# A minibinder against a NifB/NifX family protein

The starting design was a helical, 94-residue minibinder set against a NifB/NifX family molybdenum-iron cluster-binding protein from Eubacteriales.

Target: MKIAIPANEQRSEAGICPSFGRAPWYAIFDTLSEELHFMENTAANSPGGAGIKAAQLLVDKGVKAVLAPRCGENAAQVLEPAGIEIFRTKSEDMLENIKAFQETELDLLEEIHPGYHGK

Starting binder: DRSIYDVIAEALRKMEPLVADNPRVSELYRRLRARFAEAKRERRPPRDFAKIQRLIERALERLERAAKAGDDARLRAILKQLLWWIEDVLEEAQ

Here is the predicted structure of the unmutated complex.
């Protein structure tokens, strides 16, 4: 499966971008092949709706999960109906968080969905 | 000494009572359970799934801890990841 991480630059060493919708890049990690590729976020400089547009790019890419420190309501309204889950990152280190995700050490980002009480 | 199918069978069994309280994963669980039953009947030559098998085994240990601790957010995260890894195996086995 594919996961997306907002990235500061087209390289993992530059770390996770704290802005989901205006991150200049998304790192796309395939959990089977373990390949890491970078996709330019064409929505980053949008005058409005960057979060919505960026989320749609990830839907179109076939991403199953996003690793991010936070995510805005507008982006979540696109990701959630598409079945894309958002995991809260532990640090700014991209490879550390990818490893934590694969080890099931990341939690869902519940701040976006206060009304969802999954039992 | 365990096959990937033995590990998936254990994972599906351990997830069953936990999925009942989590409607966000229950449809995917039912679909993958049915696909697993079909895959078992086909008796295909095994592929090397050693890495995914270890990830599933570790996730099952963490699932048990999250359930005992009442950590619902962690529990839901682990359930989704387990189902996604099982799906990856079953798609590669086609």
């Amino acid at each position: 499966m594919k996961i997306a991480i907002p990235a500061n630059e087209q390289r993992s060493e530059a770390g996770i971008c704290p802005s989901f919708g205006r991150a200049p890049w998304y790192a796309i990690f395939d959990t089977l092949s373990e390949e890491l590729h970078f996709m330019e976020n064409t929505a980053a400089n949008s005058p409005g709706g960057a979060g919505i547009k960026a989320a749609q790019l990830l839907v179109d890419k076939g991403v199953k999960a996003v690793l991010a420190p936070r995510c805005g309501e507008n982006a979540a309204q696109v990701l959630e109906p598409a079945g894309i889950e958002i995991f809260r990152t532990k640090s700014e280190d991209m490879l550390e968080n990818i490893k934590a995700f694969q080890e099931t050490e990341l939690d869902l980002l519940e701040e976006i969905h206060p009304g969802y009480h999954g039992k | 000494d365990r096959s990937i199918y033995d590990v998936i069978a254990e994972a599906l069994r351990k997830m069953e009572p936990l999925v009942a309280d989590n409607p966000r994963v229950s449809e995917l669980y039912r679909r993958l359970r049915a696909r697993f039953a079909e895959a078992k009947r086909e008796r295909r030559p095994p592929r090397d799934f050693a890495k995914i098998q270890r990830l599933i085994e570790r996730a099952l240990e963490r699932l048990e801890r999250a359930a005992k601790a009442g950590d619902d957010a962690r529990l839901r995260a682990i359930l989704k990841q387990l189902l996604w890894w099982i799906e990856d195996v079953l798609e590669e086995a086609q």

All structures and binding outcomes here were predictions, with no experimental measurements behind them.

The binder's third helix presented Lys51, Arg58 and Arg62 to target Glu34, Glu103 and Glu105. Its fourth helix added salt bridges and laid Gln81 and Trp84 against the surface around target Phe87. Each trial modified the baseline, the best design to that point. Residues belong to the binder unless marked as the target's.

Trial 1. The changes were p.Asp21Gly, p.Leu55Arg and p.Arg62Lys. Asp21, in helix 1, had no steady contact, Leu55 grazed target Gln102 and Glu103, and Arg62 engaged target Glu103 and Glu105. In the model, the variant appeared to bind better, and it became the baseline. Lys62 kept the old polar contacts, while Arg55 gained a salt bridge to target Glu34 and a hydrogen bond to the target Thr31 backbone, plausibly helpful although not isolated here.

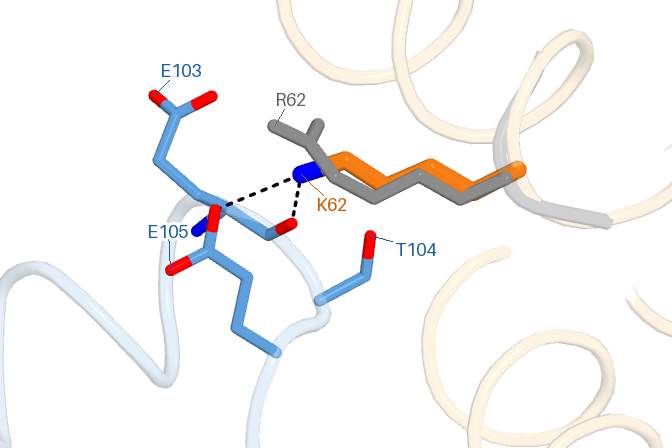
The p.Arg62Lys change, old side chain gray and new orange, with target Glu103, Thr104 and Glu105 in blue. In every panel, a dashed line is a polar contact in that particular model; the description keeps to bonds found in a majority of the models.

Trial 2. In helix 4, p.Trp85Lys replaced a ring resting on target Gln102 and Thr104. The predicted verdict was an improved binder, and the change was kept. Lys85 hydrogen-bonded to the target Gln102 backbone, and Arg55 gained a salt bridge to target Glu103. A flexible cation probably suited these acidic surroundings better.

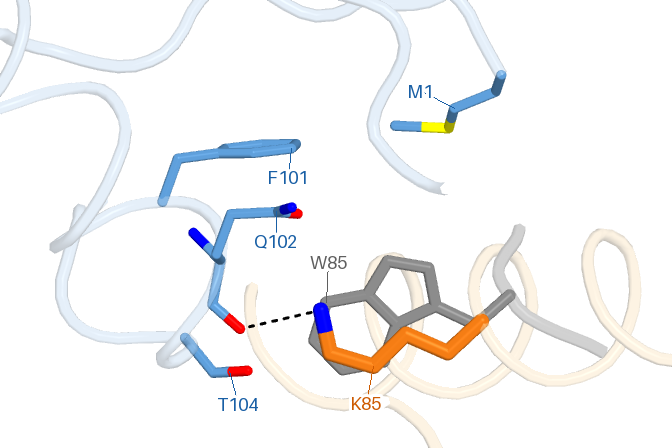
The p.Trp85Lys change beside target Met1, Phe101, Gln102 and Thr104.

Trial 3. Together, p.Phe49Leu, p.Arg55Phe and p.Gln81Met altered a loop contact with target Leu32, the bridges to target Glu34 and Glu103, and packing against target Phe87, Phe101 and Thr104. The computed consequence was greatly weakened binding. No reliable pose emerged, so contacts could not explain the loss.

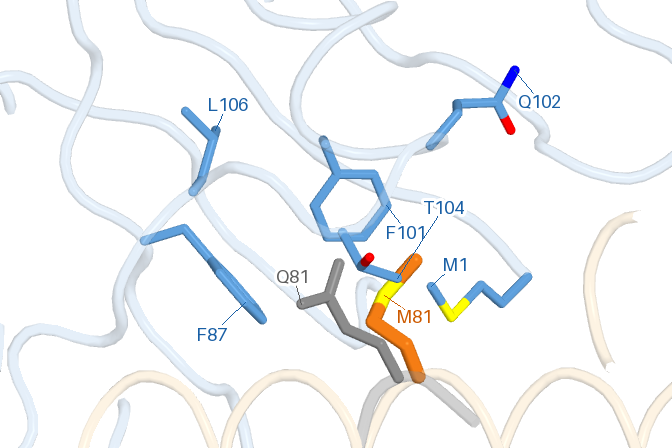
The p.Gln81Met change among target Phe87, Phe101, Thr104 and their neighbors.

Trial 4. This trial combined p.Arg55Gln, p.Trp84Val and p.Asp88Val. Arg55 had bridged two target glutamates, Trp84 had covered target Met1, Ala65, Glu85, Phe87 and Phe101, and Asp88, in helix 4, had hydrogen-bonded to target Thr31 and the target Met1 backbone. The modelled variant appeared far worse at binding. The valines retained only packing near target Met1, and Gln55 formed no bridges; lost polar pairing was a likely contributor.

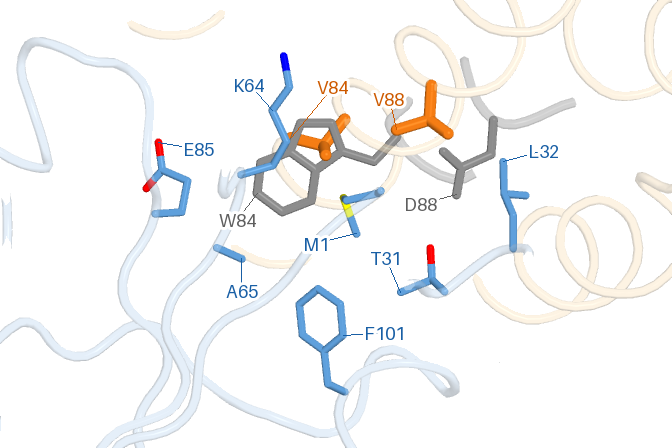
The p.Trp84Val and p.Asp88Val changes near target Met1, Thr31, Leu32 and Ala65.

Trial 5. Alone, p.Trp84Ala removed the broad ring from that same patch. The predicted verdict was a roughly equivalent binder, and the baseline stood. Ala84 reached only target Met1, but Lys80 and Gln81 gained contacts with target Leu108 and Leu106. Either these compensated or the ring contributed less than its size suggested.

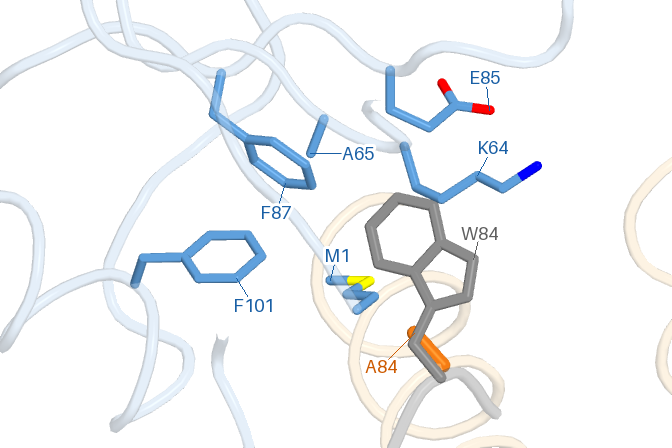
The p.Trp84Ala change facing target Met1, Ala65, Phe87 and Phe101.

Trial 6. With p.Arg55Phe, an aromatic ring replaced the cation between target Glu34 and Glu103. The modelled consequence was much weaker binding. Phe55 lay against target Thr104, and Arg58 also lost its bridge to target Glu103. Nonpolar packing apparently could not replace charge pairing.

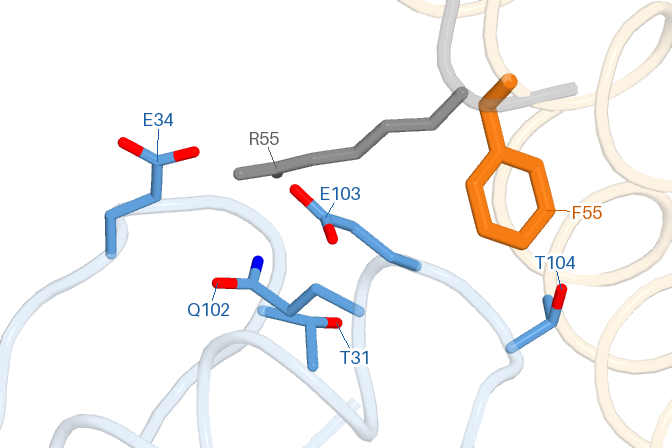
The p.Arg55Phe change with target Glu34, Gln102, Glu103 and Thr104.

Trial 7. The p.Arg55Leu change returned the bridging arginine to its original residue. In the model, this left the binder far worse at binding, with no dependable pose. Because the starting design had docked with Leu55, the intervening changes may have increased reliance on arginine.

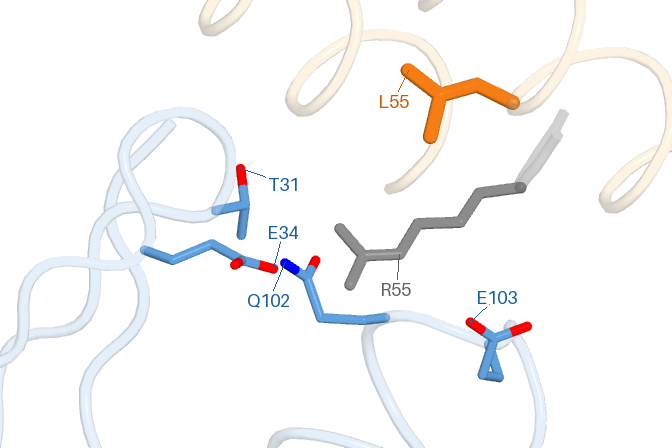
The p.Arg55Leu variant laid onto the earlier design's pose, beside target Thr31, Glu34, Gln102 and Glu103.

Trial 8. The changes p.Arg55Ser, p.Lys80Tyr and p.Asp88Met replaced the partners of target Glu34 and Glu103, target Glu85, and target Met1 and Thr31, respectively. The computed verdict was an impaired binder. Tyr80 hydrogen-bonded to target Glu85, but Ser55 and Met88 merely brushed the surface. The lost polar contacts probably outweighed the gains.

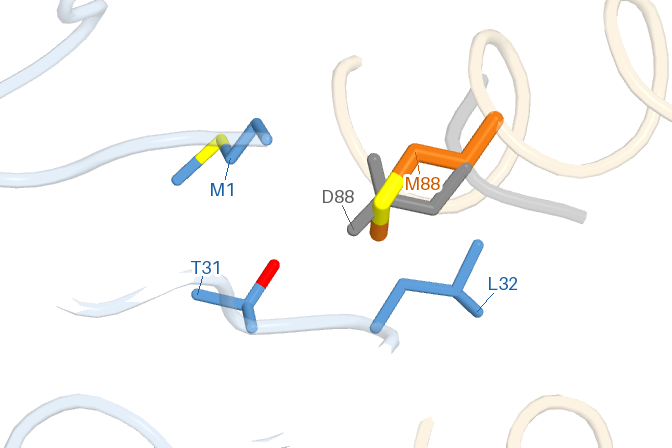
The p.Asp88Met change beside target Met1, Thr31 and Leu32.

Trial 9. In helix 3, p.Lys62Phe replaced a lysine linked to target Glu105 and the target Glu103 backbone. The predicted consequence was preserved binding, and the baseline stood. Phe62 rested on target Thr104 and Glu105, while Arg58 took over the salt bridge, perhaps cushioning the loss.

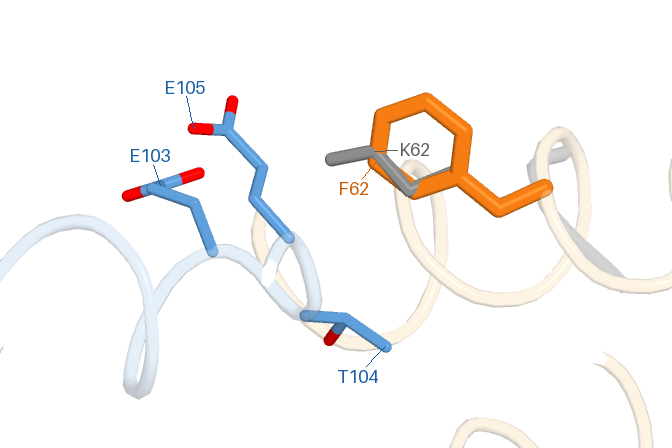
The p.Lys62Phe change against target Glu103, Thr104 and Glu105.

Trial 10. Near the end of helix 4, p.Glu92Ala shortened a side chain lying on target Leu32. The modelled variant appeared to bind better and became the baseline. Ala92 scarcely reached that leucine, so contacts did not explain the gain; shedding negative charge near an acidic target may have helped.

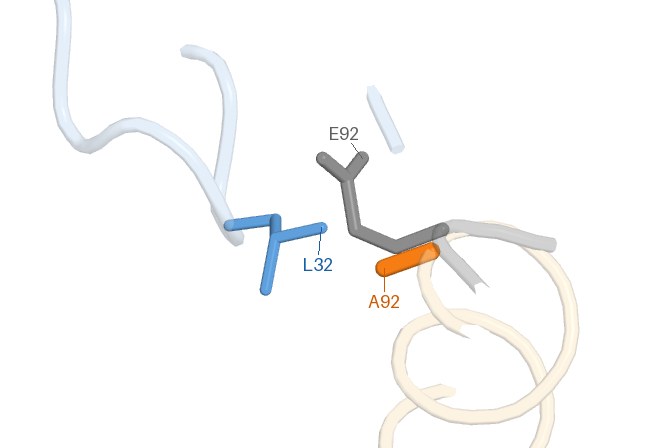
The p.Glu92Ala change next to target Leu32.

Trial 11. Here p.Arg55Ala and p.Asp88Met accompanied p.Ala59Gly. Arg55 and Asp88 had held their polar contacts, and Ala59 had touched target Thr104. The predicted verdict was a severely impaired binder. Ala55 and Gly59 made no lasting contact, and Met88 met only target Leu32. Beyond the lost pairing, glycine may have loosened helix 3.

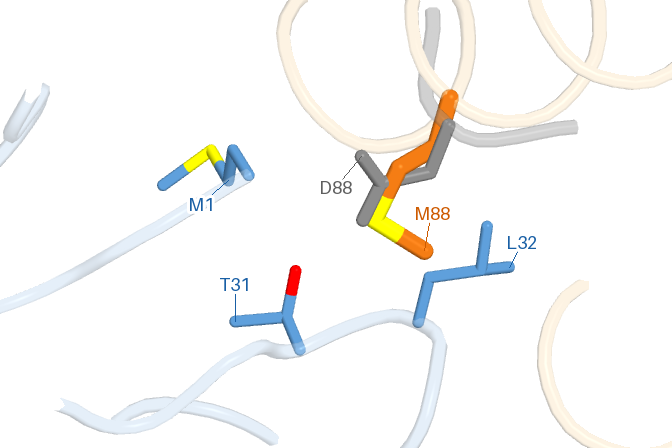
The p.Asp88Met change with target Met1, Thr31 and Leu32.

Trial 12. The changes were p.Ala59Val, p.Gln81Met and p.Asp88Ile. Ala59 and Gln81 had shared target Thr104, Gln81 also touching target Phe87, while Asp88 had bonded to target Met1 and Thr31. The computed consequence was sharply weakened binding. All three replacements still packed against the target, but Ile88 could not supply the hydrogen bonds, and Arg55 and Lys85 each lost a polar link. These losses were a plausible cause.

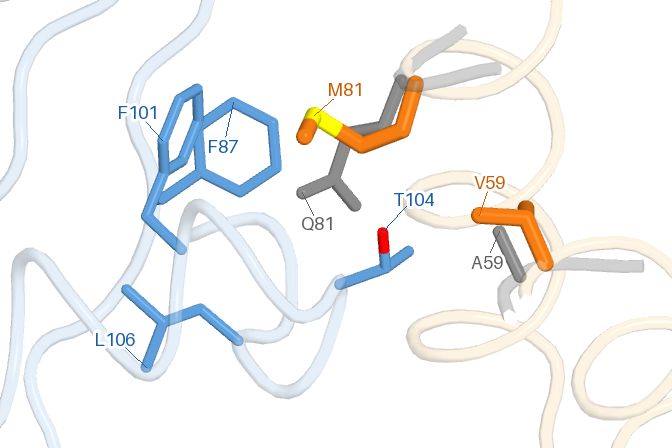
The p.Gln81Met and p.Ala59Val changes near target Phe87, Phe101, Thr104 and Leu106.

Trial 13. This trial joined p.Arg58Gln, p.Ala77Thr and p.Asp88Asn, at residues contacting target Glu103, target Leu108, and target Met1, Thr31 and Leu32, respectively. In the model, binding appeared far worse. Thr77 made only glancing contacts, Asn88 kept just the backbone bond to target Met1, and target Glu103 lost both arginine partners. Thinning of the polar network probably mattered.

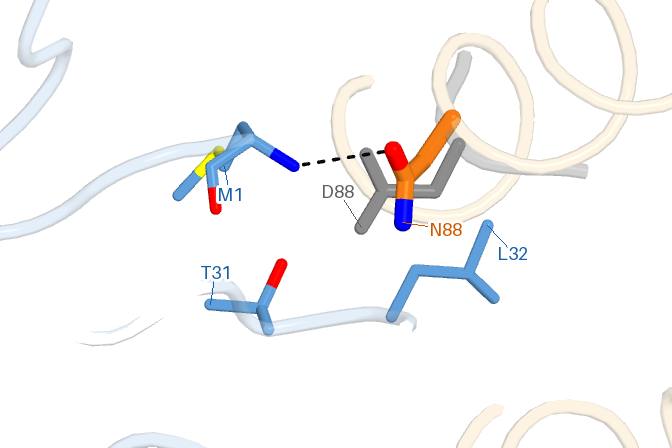
The p.Asp88Asn change facing target Met1, Thr31 and Leu32.

Trial 14. In helix 4, p.Ala73Lys lengthened a residue with no steady target contact. The predicted verdict was an equivalent binder, and the change was not kept. Lys73 reached target Leu108 and Glu110 without forming a salt bridge, and this peripheral contact seemingly added little.

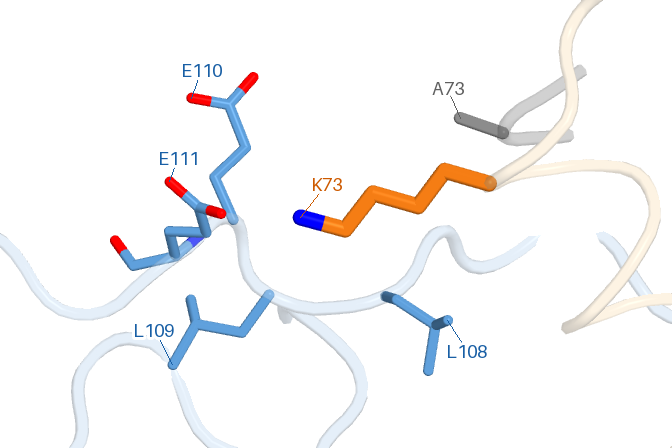
The p.Ala73Lys change beside target Leu108 through Glu111.

Trial 15. The p.Lys51Gln change neutralized a salt-bridge partner of target Glu34. The modelled consequence was essentially preserved binding, and the baseline stood. Gln51 hardly met the glutamate, whose pairing with Arg55 may have sufficed.

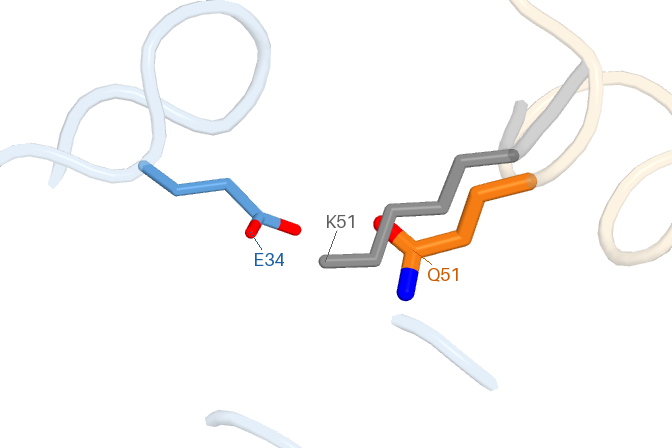
The p.Lys51Gln change opposite target Glu34.

Trial 16. Along helix 4, p.Ala77Ser, p.Lys80Arg and p.Gln81Val replaced residues touching target Leu108, target Glu85, and target Phe87 and Thr104, respectively. In the model, the set appeared to improve binding, and it was carried forward. Ser77 hydrogen-bonded to target Asp107 and the target Leu108 backbone, Arg80 kept the salt bridge, and Val81 nestled against target Phe87, Phe101 and Thor104. A hydroxyl by the loop and a nonpolar group by the rings both seemed well matched, though neither was tested alone.

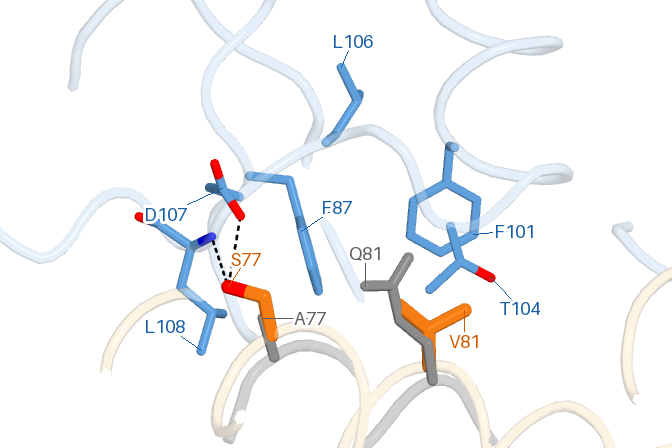
The p.Gln81Val and p.Ala77Ser changes with target Phe87, Phe101, Asp107 and Leu108.

Trial 17. The changes p.Arg80Ile, p.Lys85Tyr and p.Asp88Gln replaced the bridge partner of target Glu85 and the hydrogen-bond partners of target Gln102, Met1 and Thr31. The computed verdict was a comparable binder, and the baseline stood. Ile80 lay on target Glu85 and Leu108, while Tyr85 and Gln88 reproduced the hydrogen bonds, suggesting that these mattered more than charge.

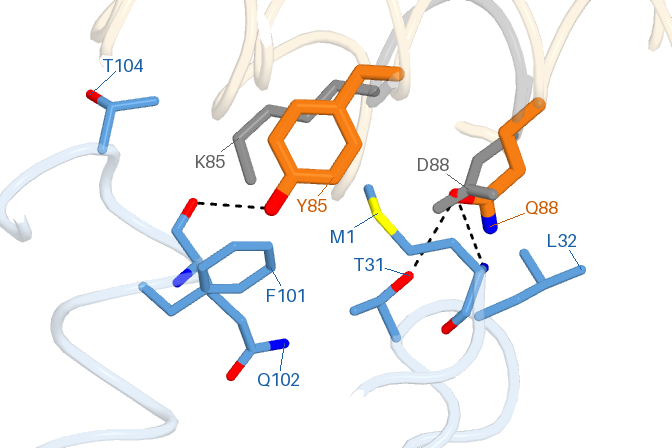
The p.Asp88Gln and p.Lys85Tyr changes near target Met1, Thr31, Leu32 and Gln102.

Trial 18. The changes were p.Arg24His, p.Arg58Asn and p.Ile78Tyr. Arg24, in helix 2, had bridged target Glu80 and Glu85, Arg58 had paired with target Glu103, and Ile78 had touched target Thr104. The predicted consequence was greatly weakened binding. Those bridges vanished, and although Tyr78 kept its contact, Arg74 lost its hold on target Thr104 through Leu106. Lost charge, crowding by tyrosine or both could have been responsible.

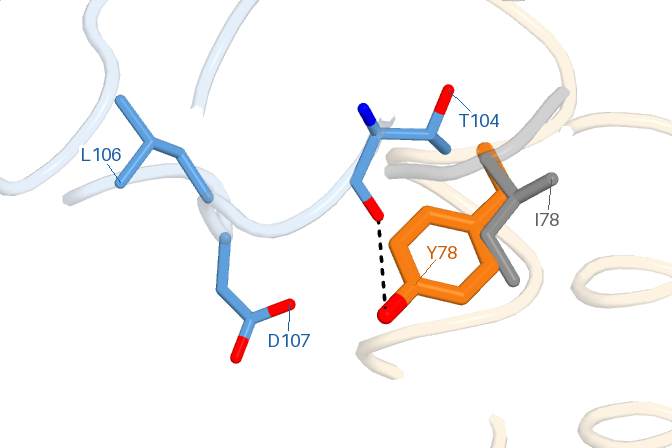
The p.Ile78Tyr change beside target Thr104, Leu106 and Asp107.

The best design came from trial 16 and was predicted to bind far better than the start, with a confidently modelled interface. It carried p.Asp21Gly, p.Leu55Arg, p.Arg62Lys, p.Ala77Ser, p.Lys80Arg, p.Gln81Val, p.Trp85Lys and p.Glu92Ala.

Final binder: DRSIYDVIAEALRKMEPLVAGNPRVSELYRRLRARFAEAKRERRPPRDFAKIQRRIERALEKLERAAKAGDDARLRSILRVLLWKIEDVLEAAQ

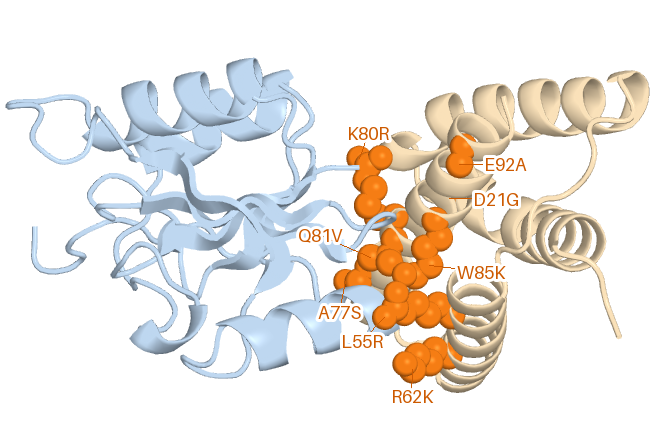
The final complex, target pale blue and binder pale orange, with side chains differing from the start as orange spheres.

The predictions favored cations facing this target's glutamates, above all Arg55 between target Glu34 and Glu103. Support for Arg58 and Arg24 came only from combined changes, as did that for a small hydroxyl at 77, a compact nonpolar residue at 81, and Asp or Gln at 88, bonding to both target Met1 and Thr31. Position 85 favored a donor reaching the target Gln102 backbone, and 92 favored alanine over glutamate. Positions 51, 62, 73 and 84 each tolerated a substantial change. The predictions argued against uncharged residues at 55 and, less directly, against neutralizing 58 or placing a hydrophobic side chain at 88.